Interviewer: What surface of the target does this binder cover?

Designer: A mostly helical one, with exposed hydrophobic side chains bordered by charged and polar ones. The target is a group II intron maturase-specific domain-containing protein from Eubacteriales, possibly just one domain of it. Every structure and change in binding here is computed from modelled interfaces, not measured.

Interviewer: The target sequence is: MITNIKEGFDFLGWNFRKYNDKLIIKPSNKSLSNVVKKIGETIRDNKTVKQEILIFKLNQILRGWCNYHQSVCAKETFKKLNHCTFEMLWKWAKRRHPNKRSQWIKNRYWEKKDTRDWIFSDATNTLIRPTDIPIVRHERLKLDMNPYTDEEYFQKKKEKRKTAKRKAYRETTAFKSNLTLMTELKVKNA

The starting design, a 64-residue minibinder, is: RKPWGELSPEQQRDYALIRRLARINFGIITRWVEEAVAKGESNEEIDRLASQRREVFQMYRDAS

Predicted complex (target, then binder):
């Protein structure tokens, strides 16, 4: 039960608090701590993988967490997450190259693109930066984590499985056909 | 590789088609890697898919 909104409270991963007659909703401290812990575990569990794979794994975490929170007042929390992530990735990179200087390590794993520096990326994959995600400015609370009843959720999941199977078949067929044609054209023009 | 201007019109068409198909396949294989990560597949399986993804990217670059 909410008895004093001016002192704030946490609900569903968000912090609700009234400041000077204005309700502010932001990611809770617990939610931030949990995602930082998850990112840290992922980095520690993947000390020797190629950067590309680490980026895929971290992007799965970051995309999910940031998408959930982008409709609330998340700017400062996203800055904190970006900073913590950078510190852990710097340690990951340094551990892999104990005899290399910091500038070499930066040049190996971070890029400058246009006006932005320190972008963790390789040639084909770039780490999501929470500070680059636009914040959706809505006044309504996003309180519904599951918009369906249990039965509606079950039915939607069943339909999603059927659609996913058809998509997987089409994608596999297209991928093989495209690869065959590309290979033939490459040989023809060799 | 030969500069674009030194290719015959037929070669230009073929390389343009390779680039288009590689772009499509890069999108497909990228989604497969993301799905494998989400499902918690082994690092060996994820690396196998990522290696295929790098090969598709290289086909695009070679045709550019």
């Amino acid at each position: 039960m909410i008895t004093n909104i001016k002192e704030g409270f946490d609900f569903l991963g968000w912090n609700f608090r009234k400041y000077n007659d204005k309700l502010i909703i932001k990611p809770s401290n617990k939610s931030l701590s949990n995602v930082v812990k998850k990112i840290g575990e992922t980095i520690r569990d993947n000390k020797t993988v190629k950067q590309e794979i680490l980026i895929f794994k971290l992007n799965q975490i970051l995309r999910g967490w940031c998408n959930y929170h982008q409709s609330v007042c998340a700017k400062e929390t996203f800055k904190k997450l970006n900073h913590c992530t950078f510190e852990m990735l710097w340690k990951w990179a340094k551990r892999r190259h104990p005899n290399k200087r910091s500038q070499w390590i930066k040049n190996r794993y971070w890029e400058k693109k246009d006006t932005r520096d320190w972008i963790f990326s390789d040639a084909t994959n770039t780490l999501i930066r929470p500070t680059d995600i636009p914040i959706v400015r809505h006044e309504r609370l996003k309180l519904d984590m599951n918009p369906y009843t249990d039965e509606e959720y079950f039915q939607k999941k069943k339909e999603k499985r059927k659609t996913a199977k058809r998509k997987a078949y089409r994608e596999t067929t297209a991928f093989k056909s495209n690869l065959t044609l590309m290979t033939e054209l490459k040989v023809k023009n060799a | 590789r030969k500069p674009w201007g030194e290719l015959s019109p037929e070669q230009q068409r073929d390389y343009a088609l390779i680039r288009r198909l590689a772009r499509i396949n890069f999108g497909i294989i990228t989604r497969w890697v993301e799905e494998a990560v989400a499902k918690g597949e082994s690092n060996e399986e994820i690396d196998r898919l990522a290696s295929q993804r790098r090969e598709v990217f290289q086909m695009y670059r070679d045709a550019s």

How do they fit together?

Designer: The binder's first helix runs past target Leu185, Met182 and Phe175 to Phe56. Its second helix reaches target Ile53, Glu52 and the loop residue Thr124. Each variant mutates the binder and is compared with the parent sequence, the best design so far.

Interviewer: What happens with serine in place of Asn25 and valine in place of Ile28, both in the first helix?

Designer: The variant ranks far worse, with no reliable pose. In the parent, Asn25 hydrogen-bonds to target Asn178 and the backbone of Phe175, while Ile28 rests against target Glu171 and Phe175. Both replacements are shorter and may leave this patch underfilled.

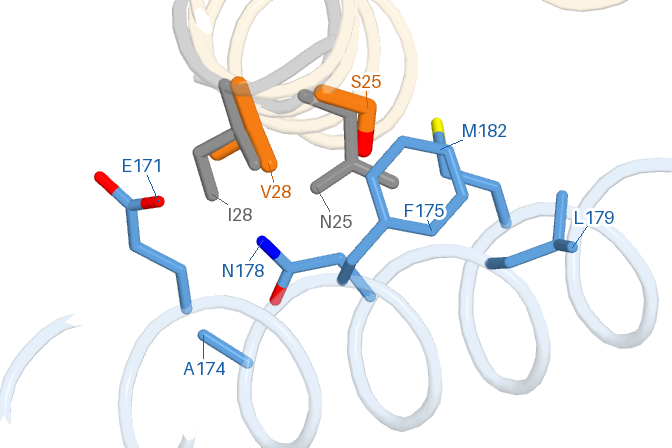
Serine at 25 and valine at 28 on the parent's pose near target Phe175 and Asn178, with old side chains gray, new ones orange and target residues blue. In every panel, a dashed line is a polar contact in that particular model; the text follows the consensus of the predictions, so the two can differ.

Interviewer: And serine in place of Asn25 with glutamine in place of Ile24?

Designer: That is predicted to destabilize the complex greatly. Gln24 gains a hydrogen bond to target Asn178, and Ser25 keeps its own, but the bond to the target's Phe175 backbone disappears. The binder shifts, losing packing on target Phe56 and Thr124. Serine may be too short to hold the helix in position.

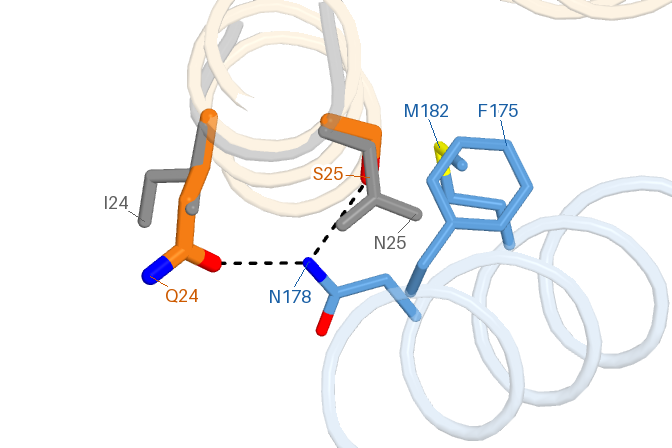
Serine at 25 and glutamine at 24, with target Phe175, Asn178 and Met182.

Interviewer: What about arginine in place of Leu17 and, in the second helix, glutamate in place of Asp47?

Designer: This ranks better and becomes the parent sequence. Leu17 lies against target Leu185, whereas Arg17 reaches Leu181 too. Arginine's long stem can cover hydrophobic surface while its charged tip stays in water. Glu47 only grazes target Lys50 and Ile53, where Asp47 rests on Ile53. The gain could come from either mutation.

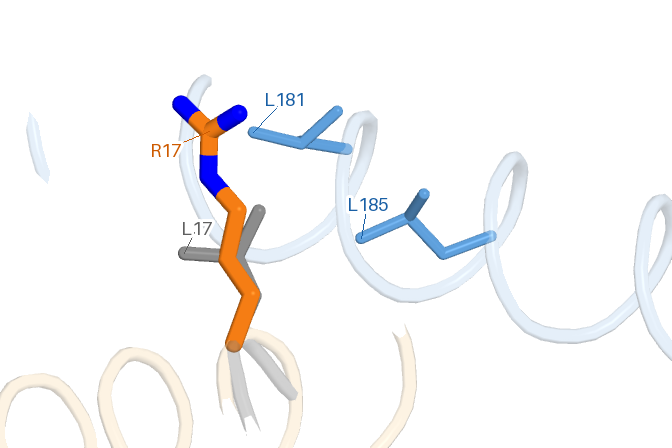
Arginine in place of Leu17, with target Leu181 and Leu185.

Interviewer: How about lysine in place of Arg1, alanine in place of Leu7 and lysine in place of Arg61?

Designer: The ranking is essentially unchanged, so the parent stays. None of these positions, two in the opening loop and one in the second helix, makes lasting contact with the target before or after.

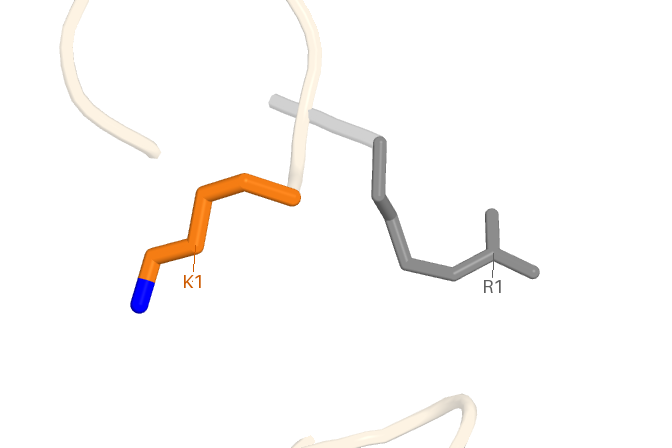
Lysine in place of Arg1, with no target residue close enough to draw.

Interviewer: Suppose lysine in place of Arg1 comes with alanine in place of Trp32, in the first helix.

Designer: By the model, that is far less likely to bind. Trp32 hydrogen-bonds to target Glu171 and lies against it, Thr172 and Phe175. Alanine loses all this, and the binder moves, giving up further packing on target Phe175 and Phe56. The missing ring is the likelier cause in this combination, since Lys1 has already been tolerated.

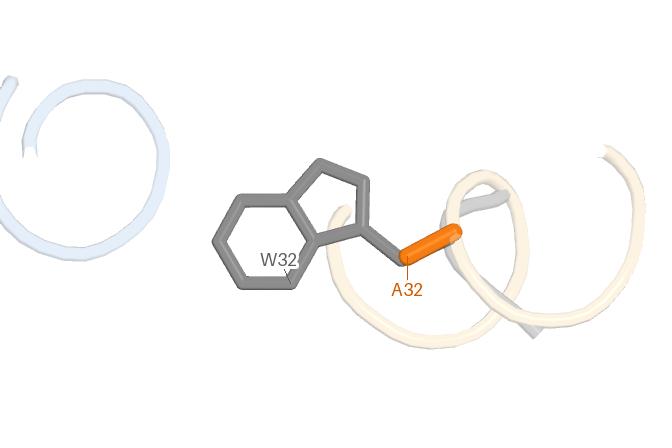
Alanine in place of Trp32, with no target residue close enough to draw.

Interviewer: What does arginine in place of Gln12 do, alongside lysine in place of Arg61?

Designer: It ranks about level with the parent, which is kept. Neither position engages the target steadily, so the added charge in the first helix appears to have no partner.

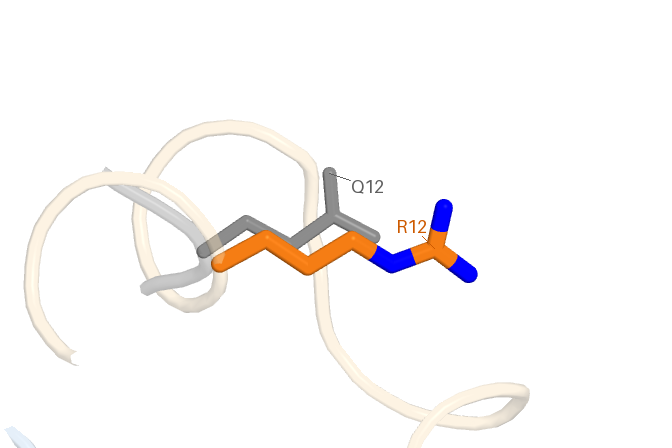
Arginine in place of Gln12, with no target residue close enough to draw.

Interviewer: What of phenylalanine in place of Tyr15, isoleucine in place of Leu21 and isoleucine in place of Phe26?

Designer: Predicted stability hardly moves, and these are not carried forward. Phe15 still meets target Asn189, suggesting the hydroxyl is dispensable. Ile21, the same size as leucine, keeps its place against target Asn178, Leu181 and Met182. Ile26 lets go of target Thr124 at no evident net cost.

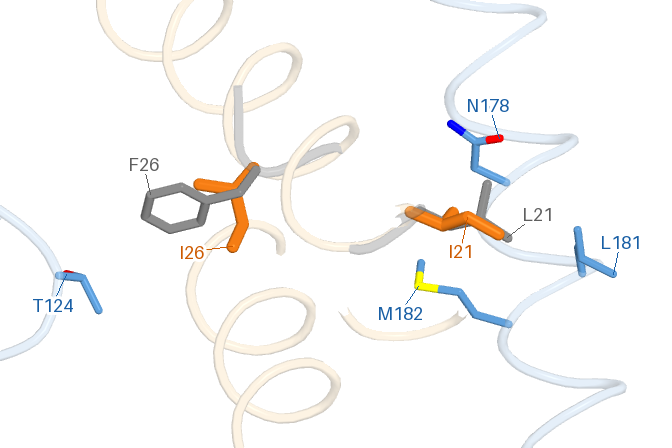
Isoleucines at 21 and 26, with target Thr124, Asn178, Leu181 and Met182.

Interviewer: And tyrosine in place of Arg31 with lysine in place of Arg54, one in each helix?

Designer: That ranks much worse, and the model cannot place the binder with confidence. In the parent, Arg31 forms a salt bridge with target Glu171, and Arg54 with target Glu52, though each also sits near a target lysine. Tyrosine removes a charge, and lysine offers fewer hydrogen bonds than arginine, so either bridge could suffer.

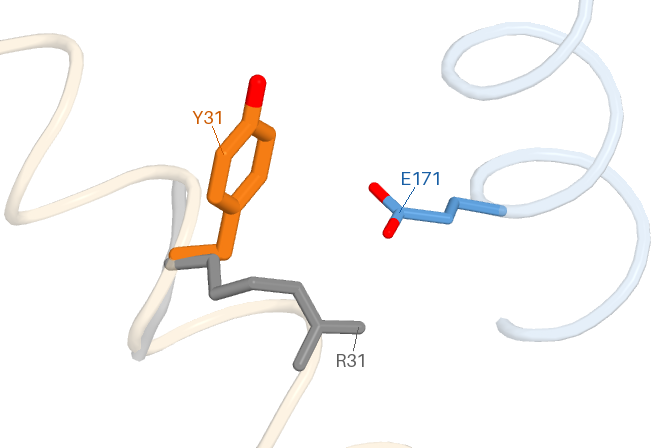
Tyrosine in place of Arg31 on the parent's pose, with target Glu171.

Interviewer: What if alanine in place of Leu7 is paired with alanine in place of Trp32?

Designer: The complex is predicted to be strongly destabilized, and no dependable pose emerges. Leu7 has no lasting target contact, so suspicion again falls on uncovering target Glu171, Thr172 and Phe175, at least in this background.

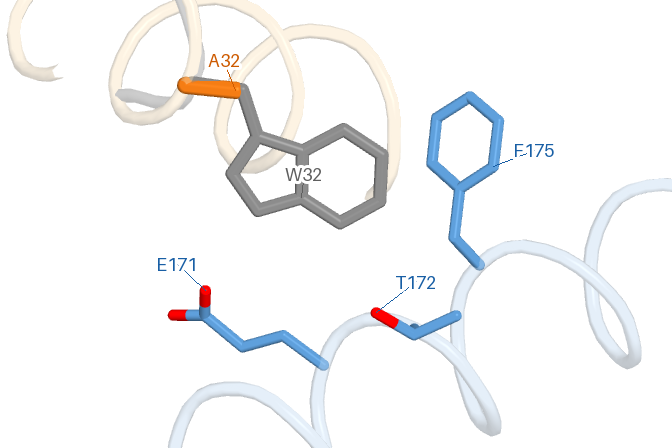
Alanine in place of Trp32 on the parent's pose, with target Glu171, Thr172 and Phe175.

Interviewer: How does the binder take lysine in place of Glu10, phenylalanine in place of Leu21 and phenylalanine in place of Asn43?

Designer: It ranks far worse and docks differently. Lys10 trades the salt bridge with target Lys188 for one with target Asp21. Phe21 settles against target Trp14, Phe16, Ile25 and Val72, while Phe43 loses the hydrogen bonds to target Asn46 and Lys57. Charge repulsion, extra bulk and lost polar bonds could each disfavor the original site.

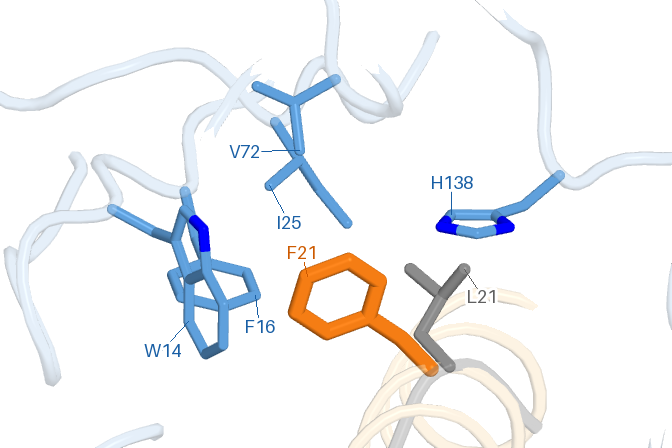
Phenylalanine in place of Leu21 in the variant's pose, with target Trp14, Phe16, Ile25 and Val72.

Interviewer: Take phenylalanine in place of Ile28, alanine in place of Arg31 and phenylalanine in place of Val37.

Designer: The model finds this much less likely to bind. Phe28 adds contact with target Ala174, but Ala31 cannot pair with target Glu171. Position 37 moves from target Phe56, Lys57 and Gln60 to Gly64 and Trp65, and binder Arg53 loses its hold on Phe56 and the Thr124 backbone. The larger rings may push the binder out of register.

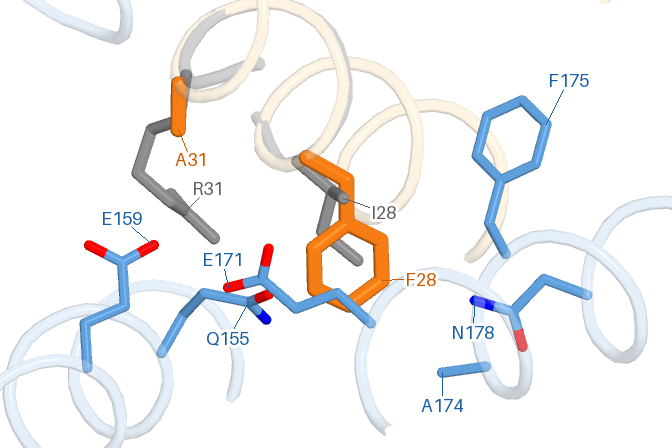
Phenylalanine at 28 and alanine at 31, with target Glu171, Ala174 and Phe175.

Interviewer: What about glutamate in place of Asp14, glutamate in place of Arg17 and phenylalanine in place of Leu21?

Designer: It ranks far below the parent, without a trustworthy pose. There, Asp14 bonds with target Lys188 and Asn189, and Arg17 covers target Leu181 and Leu185. Glutamate may suit those leucines poorly, and a ring at 21 may crowd its neighbors, but the effects cannot be separated.

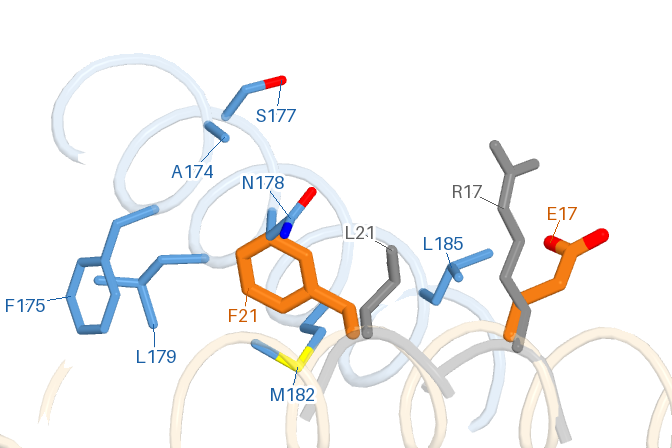
Phenylalanine at 21 and glutamate at 17 on the parent's pose, with target Asn178, Met182 and Leu185.

Interviewer: And glycine in place of Ile18, tyrosine in place of Leu21 and phenylalanine in place of Ala38?

Designer: These are predicted to destabilize the complex severely, leaving the pose uncertain. Glycine removes the side chain that covers target Met182 and Leu185, and it tends to weaken helices. Position 21 again carries a ring, and Phe38 adds bulk where alanine just brushes target Gln60. Any of these could contribute.

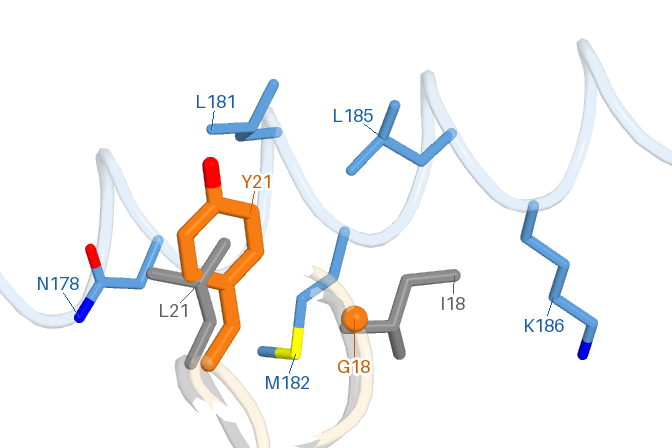
Tyrosine at 21 and glycine at 18 on the parent's pose, with target Leu181, Met182 and Leu185.

Interviewer: What comes of proline in place of Lys2 with lysine in place of Arg61?

Designer: It is about as likely to bind, by the model, so the parent stands. Neither position holds on to the target. Binder Glu34 regains its starting salt bridge with target Arg63, without a noticeable benefit.

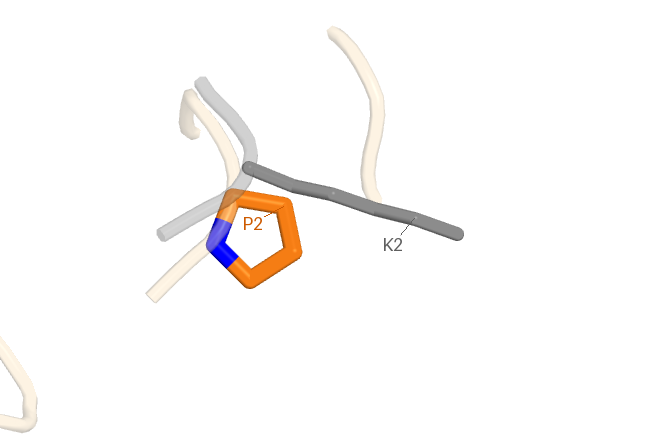
Proline in place of Lys2, with no target residue close enough to draw.

Interviewer: How about serine in place of Asp14, alanine in place of Trp32 and alanine in place of Glu35?

Designer: This is predicted to stabilize the complex and becomes the parent sequence. Ser14 keeps the hydrogen bond to target Asn189 but gives up the Lys188 salt bridge and its packing. Ala32 loses the tryptophan's contacts, and position 35 has no steady ones either way. The contacts do not explain the gain. Evidently Trp32 is not essential, and the effect of removing it seems to depend on the accompanying mutations.

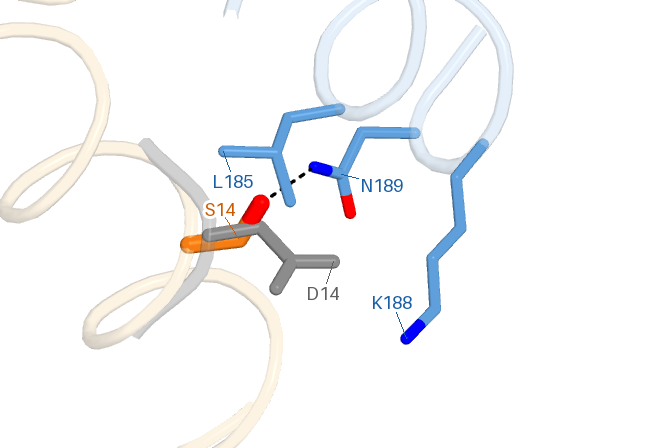
Serine in place of Asp14, with target Leu185, Lys188 and Asn189.

Interviewer: What happens with isoleucine in place of Asn25, tyrosine in place of Phe26 and asparagine in place of Ile28?

Designer: The variant ranks much worse and has no convincing pose. Isoleucine's side chain cannot make Asn25's hydrogen bonds, Asn28 puts a polar group where isoleucine covers target Phe175, and Tyr26 adds a hydroxyl near target Thr124. Swapping the polar and hydrophobic positions plausibly mismatches this surface.

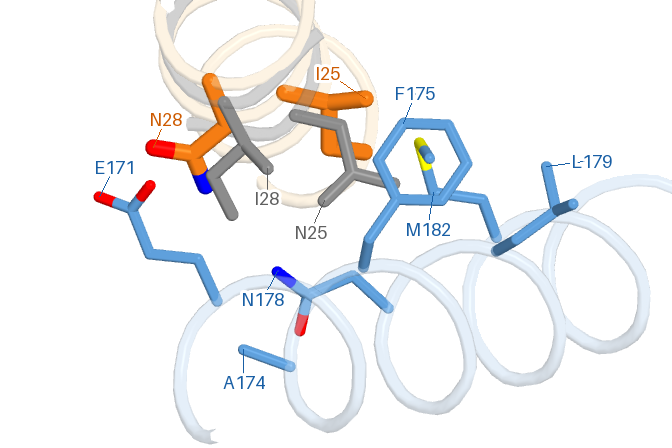
Isoleucine at 25 and asparagine at 28 on the parent's pose, with target Glu171, Phe175 and Asn178.

Interviewer: And leucine in place of Gln11, lysine in place of Arg17 and serine in place of Ala50?

Designer: By the model, binding becomes far less likely. Leu11 settles against target Asn189, Lys17 still meets target Leu185, and Ser50 loses alanine's faint contact with target Glu52 and Ile53. The binder shifts toward target Leu12 and Phe16, losing the Glu10 salt bridge and packing on target Phe56. The local changes look too small to explain this.

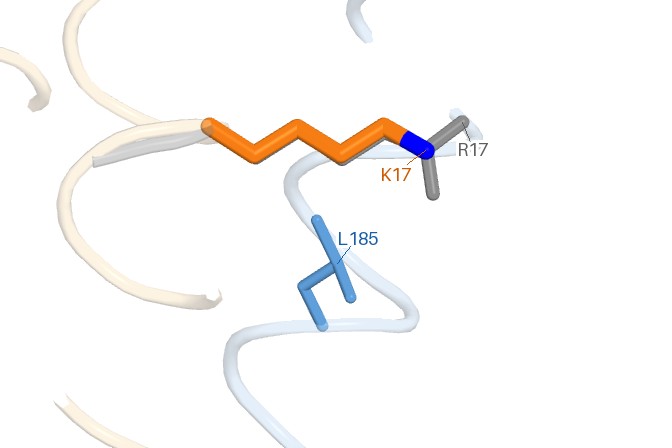
Lysine in place of Arg17, with target Leu185.

Interviewer: Which design is best overall?

Designer: The one carrying Ser14, Arg17, Ala32, Ala35 and Glu47. It ranks far better than the start, and its interface is predicted with confidence. Its sequence is: RKPWGELSPEQQRSYARIRRLARINFGIITRAVEAAVAKGESNEEIERLASQRREVFQMYRDAS

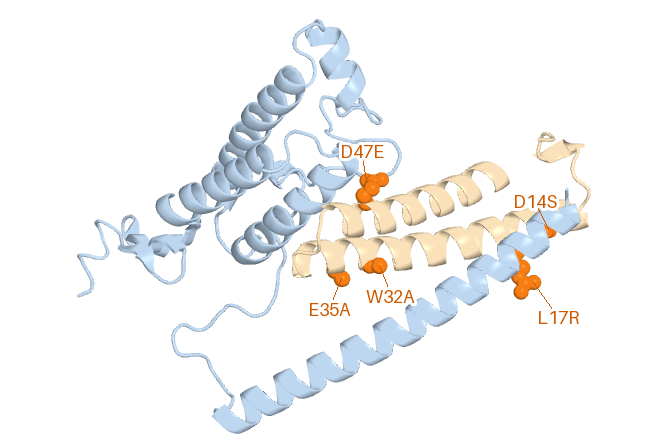
The whole final complex, with the target pale blue, the binder pale orange and side chains that differ from the start as orange spheres.

Interviewer: So what does this target want from a binder?

Designer: The predictions favor aliphatic side chains along the first helix: Ile18 and leucine or isoleucine at 21 against target Met182 and its neighbors, Ile28 and Ile29 on target Phe175, and Val33 and Val37 on target Phe56. Among them, Asn25 supplies hydrogen bonds to target Asn178 and the Phe175 backbone.

Around that core they favor matched charges, with binder Glu10 and Asp62 facing target Lys188 and Lys186, Arg31 facing target Glu171, and Arg53 and Arg54 facing target Glu52. Arg17 with Glu47 helps as a pair, and Ser14, Ala32 and Ala35 help as a group.

The predictions argue against replacing Asn25, putting aromatic rings at 21 or 37, removing the charge at 31 or reversing it at 10, and trimming Trp32 without Ser14 and Ala35. Each caution comes from combined mutations, so no single residue is shown to be responsible.